Researcher: What surface does the binder cover?

Modeller: A largely helical face of a DUF6998 domain-containing protein from Flavobacteriales, with nonpolar side chains bordered by charged residues and loops. The minibinder lays its first and third helices across it. All structures and outcomes here are model predictions, untested by experiment.

Researcher: The target sequence is: MKHLKDTLKTLLEISADLENRYKKYGRKFTLDGHLFGSIGEVYAANKFKLTLEKSSKEGYDALDKDGNQIQIKVTQKNSVGLRKKPQKLLVLKLNKQTLDFETKYFGDGAEPWDRANAVNSAGQRIITLTKLEAIKKGSP

The starting binder is: QSFDELLEELAQAYKALVDNGSTKKLKKKFYKLFKKAMKKANPSQKSIVKEIKSMAEQLFYFEKLQ

In silico complex, binder last:
Amino acid sequence: MKHLKDTLKTLLEISADLENRYKKYGRKFTLDGHLFGSIGEVYAANKFKLTLEKSSKEGYDALDKDGNQIQIKVTQKNSVGLRKKPQKLLVLKLNKQTLDFETKYFGDGAEPWDRANAVNSAGQRIITLTKLEAIKKGSP
Amino acid sequence: QSFDELLEELAQAYKALVDNGSTKKLKKKFYKLFKKAMKKANPSQKSIVKEIKSMAEQLFYFEKLQ
Repeated sequence: MKHLKDTLKTLLEISADLENRYKKYGRKFTLDGHLFGSIGEVYAANKFKLTLEKSSKEGYDALDKDGNQIQIKVTQKNSVGLRKKPQKLLVLKLNKQTLDFETKYFGDGAEPWDRANAVNSAGQRIITLTKLEAIKKGSP
Repeated sequence: QSFDELLEELAQAYKALVDNGSTKKLKKKFYKLFKKAMKKANPSQKSIVKEIKSMAEQLFYFEKLQ
């Protein structure tokens, strides 16, 4: 965990430097959500003892020790999008000031799926972190 | 050596390229660490390693424009 946090800090510092140095070319060096998602998955696997799936197959990102399929969502915002009904759902929020991941939800996937908004034009059902926290009452 | 340690070394090798310019020696060290990290990585970890490589290669492109 310490090394992963240090790596994230290093990449953010580099990104800021390159954006300033090369801003005349109009190119972005910002870390995108894909990279944050991958870092969050590695964090989750370490913290919750998950086995990450080796293929980017639809449906789930990891297995727990009992073989339950986990969808992992990492966000810097106040909501996440679900493309498929998860068996279990893990939602992490990155705090960019502290570089900590906060667990916003970890439990059964059915209720978050049912309470998410209708499918949008991007094929996602959006659910807020506030709704996820309301669902999380004692369902580990 | 753990993947997390290899990843930090790779990030530091990338920082060295940024800070000192992309010399042949520094590029060689970076790609050596990239290959080591890719060998150790699971699929999500490979995604991180590939993104760092992509960022470094974008740097090399902008350096050529100078």

Each trial is compared with the reference, the best design so far. What does K15I do in the binder's first helix?

Modeller: The modelled interaction gets weaker. Lys15 lies against the target's Thr10 and Ile14, but with isoleucine the complex cannot be placed reliably, so no new contacts explain the loss.

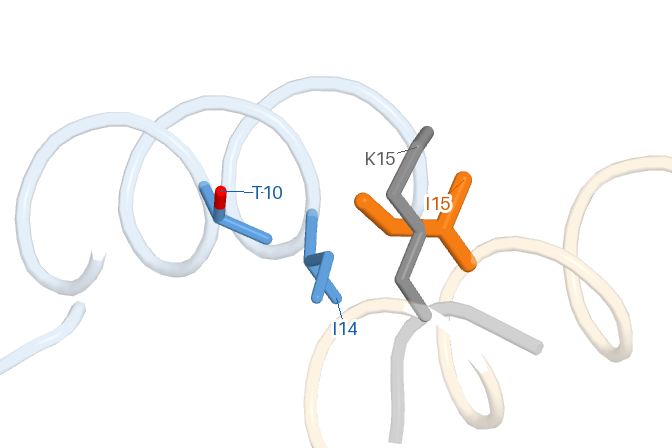
K15I near the target's Thr10 and Ile14, with the old side chain gray, the new one orange and target residues blue. Here and below, any dashes link polar atoms that lie close in one sampled model; the discussion ignores those that don't recur across predictions.

Researcher: And K15I together with S47R, in the third helix?

Modeller: Again the predicted interaction weakens. Ser47 hydrogen-bonds to the target's His34 and Ser38, while the variant's arrangement is uncertain. Since K15I already does that alone, arginine's effect is unclear.

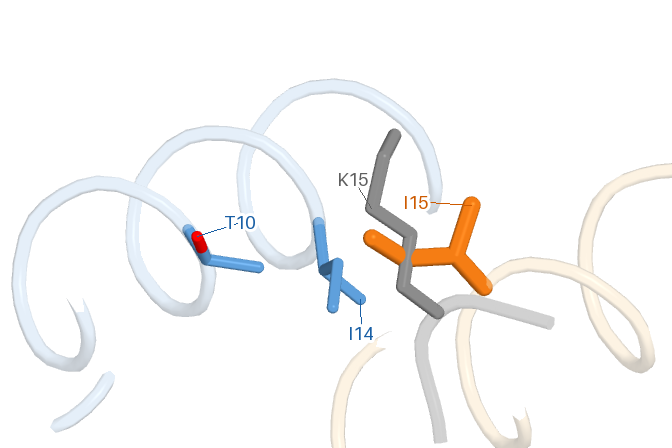
K15I beside the target's Thr10 and Ile14.

Researcher: What about Y14F, in the first helix?

Modeller: It strengthens the modelled interaction and becomes the reference. Tyr14 touches the target's Leu11 and Ile14; phenylalanine keeps the Ile14 contact. This greasy patch probably suits a ring without a hydroxyl. The binder's Glu8 also trades hydrogen bonds with the target's Thr7 for one with His3, and sits near Asp6.

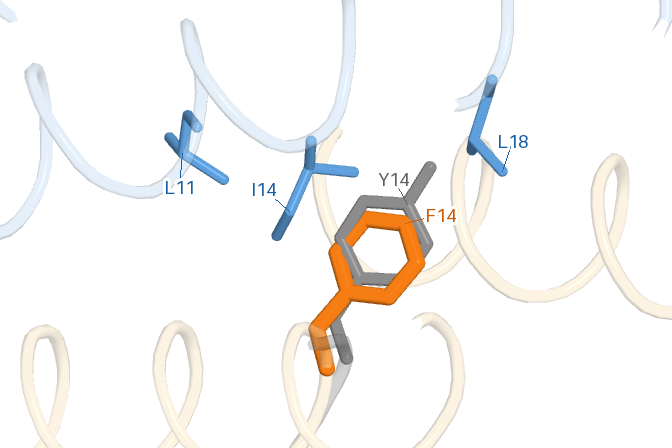
Y14F with the target's Leu11, Ile14 and Leu18.

Researcher: How do E8L and Q58R fare, one in each helix?

Modeller: The modelled interaction gets stronger, and both carry forward. Leu8 rests against the target's His3 and Asp6, removing a likely repulsion between Glu8 and Asp6, and its backbone hydrogen-bonds to Thr7. Arg58 keeps glutamine's contact with the target's Phe29 and also reaches Lys28, hydrogen-bonding to its backbone. Either swap could be responsible.

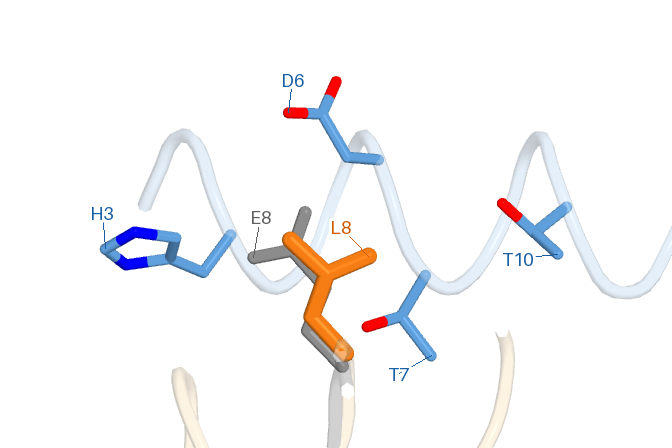
E8L with the target's His3, Asp6, Thr7 and Thr10.

Researcher: What happens with the neighbouring swaps F14W and K15N?

Modeller: The predicted interaction becomes much weaker. Tryptophan touches the target's Leu11 and Ile14 instead of Ile14 and Leu18, while Asn15 keeps lysine's partners. The binder's Val18 and Met55 lose nonpolar contacts, so the larger ring may disturb the fit, though asparagine could contribute too.

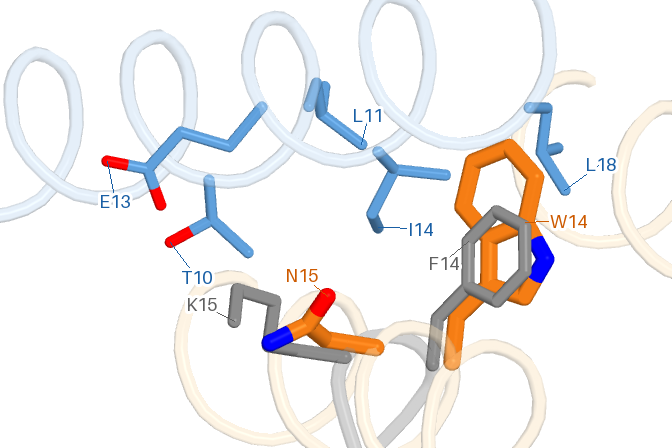
F14W and K15N with the target's Thr10, Leu11, Glu13, Ile14 and Leu18.

Researcher: And D4E, near the binder's beginning?

Modeller: That weakens the modelled interaction. Asp4 only grazes the target, whereas the longer glutamate hydrogen-bonds to the backbone of the target's Met1. However, the binder's Leu8 and Ser44 lose hydrogen bonds and its Leu59 leaves the target's Phe29, which may outweigh the gain.

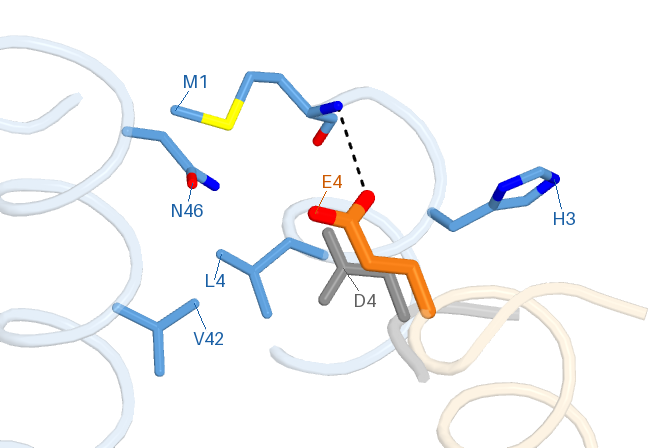
D4E with the target's Met1, His3, Leu4, Val42 and Asn46.

Researcher: What does E51M do in the third helix?

Modeller: A weaker interaction is predicted. Both side chains touch the target's Leu35, so the greasier methionine gains no partner. The binder's Ser44 loses its hydrogen bond to the target's Glu41, but the contacts give no clear cause.

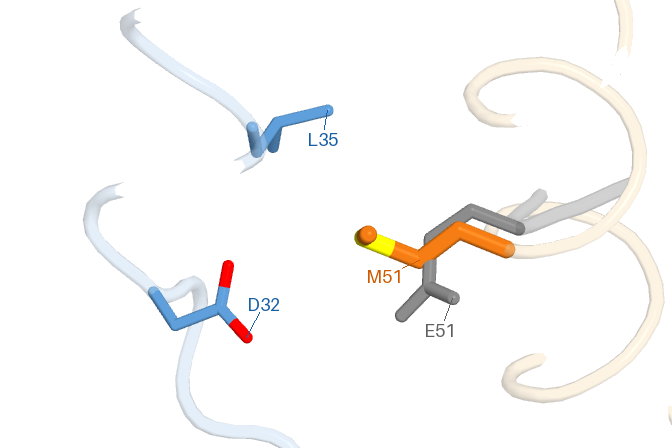
E51M beside the target's Asp32 and Leu35.

Researcher: And S44P, at the start of that helix?

Modeller: The modelled interaction grows stronger, giving a new reference. Serine's hydrogen bond to the target's Glu41 gives way to proline's contact with Leu52, in a target loop. Proline is well tolerated in a helix's first turn, and may steady it while supplying a nonpolar surface.

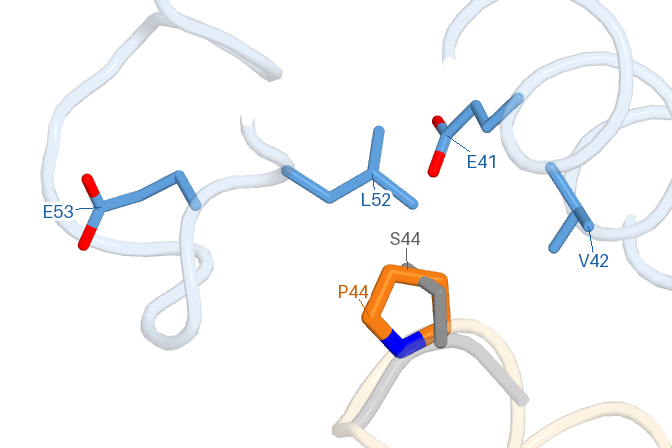
S44P with the target's Glu41, Val42, Leu52 and Glu53.

Researcher: What about I52V with R58K, both in the third helix?

Modeller: Together they weaken the predicted interaction. Val52 still meets the target's Leu11. Lys58 keeps the hydrogen bond to the target's Lys28 backbone but loses the snug fit against that residue, and the binder's Leu59 and Phe62 lose contacts with the same loop. Charge and a hydrogen bond may not suffice, although the smaller valine could also matter.

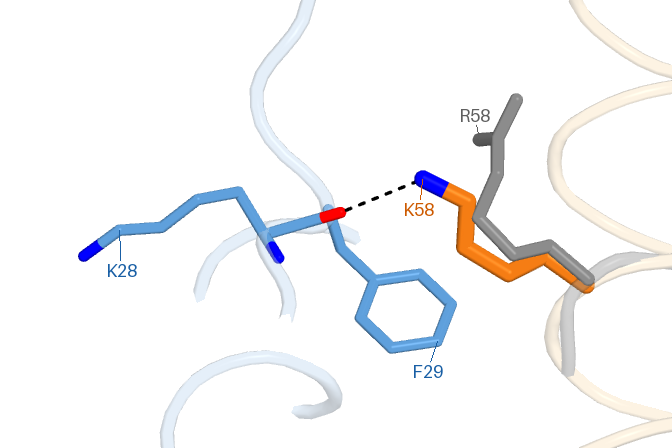
R58K beside the target's Lys28 and Phe29.

Researcher: How do L8A and L59H compare with the reference?

Modeller: The modelled interaction is weaker. Ala8 has a backbone hydrogen bond to the target's Thr7 but loses leucine's contact with Asp6. Leu59 nestles among the target's Leu18, Tyr22 and Phe29; histidine gains a hydrogen bond to Tyr22 but leaves Phe29. Lost packing at either position is a plausible cause.

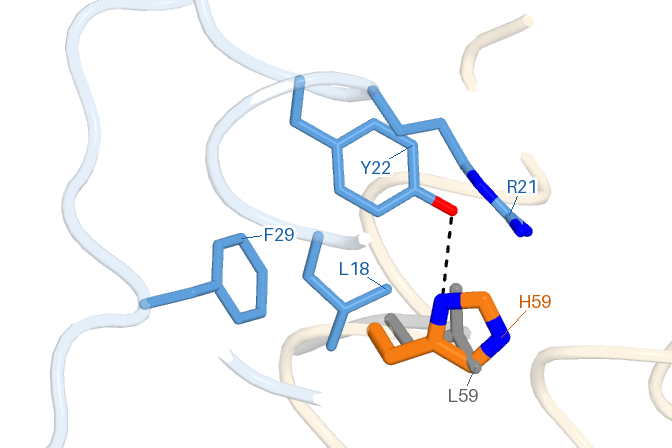
L59H with the target's Leu18, Arg21, Tyr22 and Phe29.

Researcher: And D4L with P43G, near the start of each contacting helix?

Modeller: This pair makes the modelled interaction stronger and joins the reference. In the outgoing reference, Asp4 touches the target's His3 and Leu4 and hydrogen-bonds to Asn46; leucine keeps only the nonpolar contact with the target's Leu4. Gly43 largely gives up proline's contact with the target's Lys54. Shedding a charge or freeing the backbone might help, but the contacts do not explain the gain.

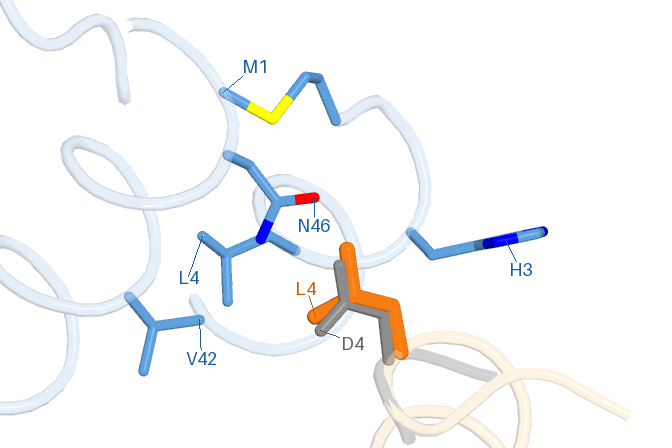
D4L with the target's Met1, His3, Leu4, Val42 and Asn46.

Researcher: What do L8I and R58L do?

Modeller: They leave the predicted interaction far weaker. Ile8 keeps leucine's partners and adds the target's Thr7. Leu58 retains the target's Phe29 but cannot hydrogen-bond to Lys28 through its side chain, and the binder's Leu59 and Phe62 lose loop contacts. That points toward position 58, without isolating it.

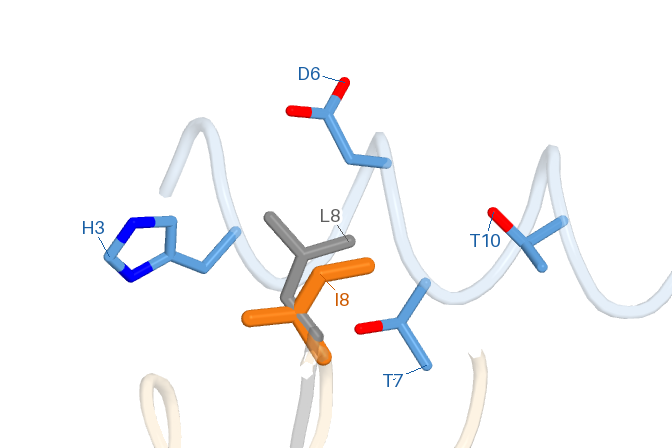
L8I with the target's His3, Asp6, Thr7 and Thr10.

Researcher: And L8E with L59Q?

Modeller: The modelled interaction gets much weaker. Glu8 hydrogen-bonds to the target's His3 but puts negative charge back beside Asp6. Gln59 keeps the target's Leu18 while losing Tyr22 and Phe29. Both repulsion and lost aromatic contacts may contribute.

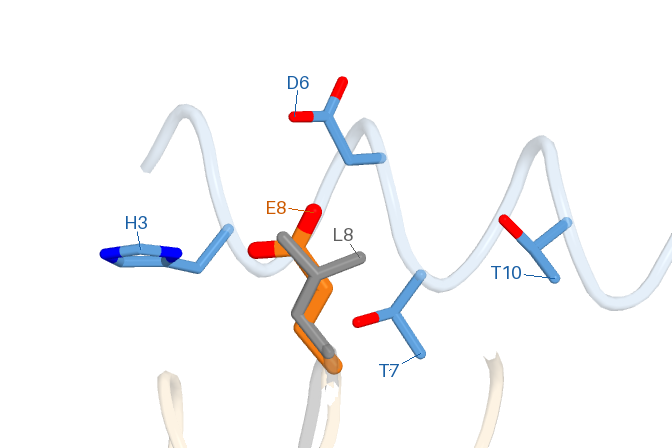
L8E with the target's His3, Asp6, Thr7 and Thr10.

Researcher: What about R58P alone?

Modeller: The predicted interaction weakens sharply. Proline loses arginine's hold on the target's Lys28 and scarcely reaches Phe29, while the binder's Leu59 leaves the target's Leu18 and Phe29. This far into a helix, proline probably distorts the backbone as well.

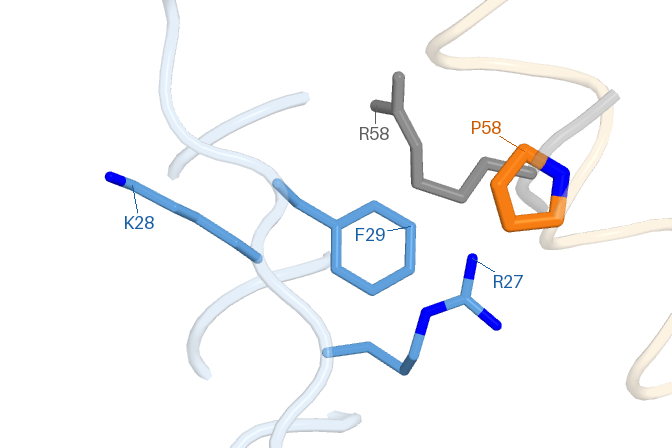
R58P with the target's Arg27, Lys28 and Phe29.

Researcher: And R58V?

Modeller: Here too the modelled interaction is far weaker. Valine touches the target's Phe29 but not Lys28, and the binder's Leu59 and Phe62 lose loop contacts. With no proline involved, this suggests that arginine's reach and hydrogen bonding help anchor this end of the helix.

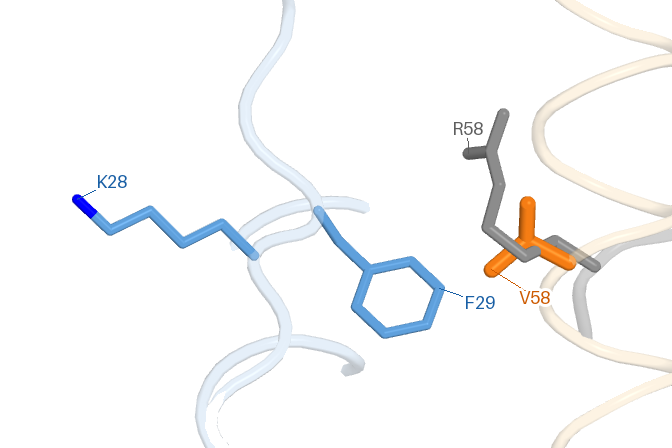
R58V beside the target's Lys28 and Phe29.

Researcher: How do P44M and R58S fare?

Modeller: A much weaker interaction is predicted. Met44 loses proline's contact with the target's Leu52 and only brushes Ser38 and Glu41. Ser58, though polar, seems too short to reach the target's Lys28 and touches only Phe29. Their separate effects are unknown.

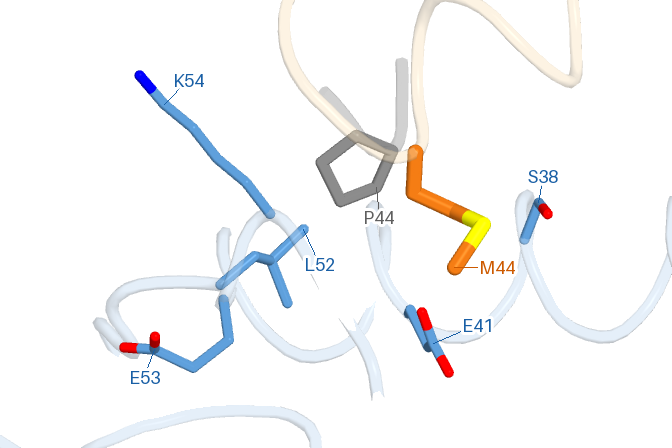
P44M with the target's Ser38, Glu41, Leu52, Glu53 and Lys54.

Researcher: Which design is best overall?

Modeller: The one carrying D4L, E8L, Y14F, P43G, S44P and Q58R. Its modelled interaction is far stronger than the starting design's, and its interface is confidently predicted.

Its sequence is: QSFLELLLELAQAFKALVDNGSTKKLKKKFYKLFKKAMKKANGPQKSIVKEIKSMAERLFYFEKLQ

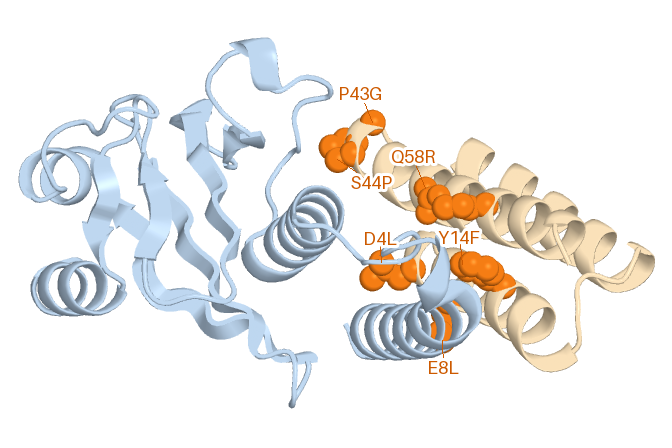
The final complex, with the target pale blue, the binder pale orange and side chains that differ from the start as orange spheres.

Researcher: What does this target want from a binder?

Modeller: The predictions favor a nonpolar centre, with the binder's Phe14 and Val18 against the target's Ile14 and Leu18, and its Ile48, Ile52 and Met55 covering the target's Leu35, Leu11 and Leu31. At one edge they favor Pro44 against the target's Leu52. At the other, they favor Arg58 reaching the target's Lys28 backbone, with the binder's Leu59 and Phe62 against the target's Tyr22 and Phe29. They also favor keeping the binder's Lys15 and Glu51.

Leucines at binder positions 4 and 8 and glycine at 43 are favored only as parts of pairs. Paired trials likewise caution against tryptophan at 14, polar residues at 59 and an acid facing the target's Asp6. The clearest thing to avoid is replacing Arg58 with a short side chain or proline.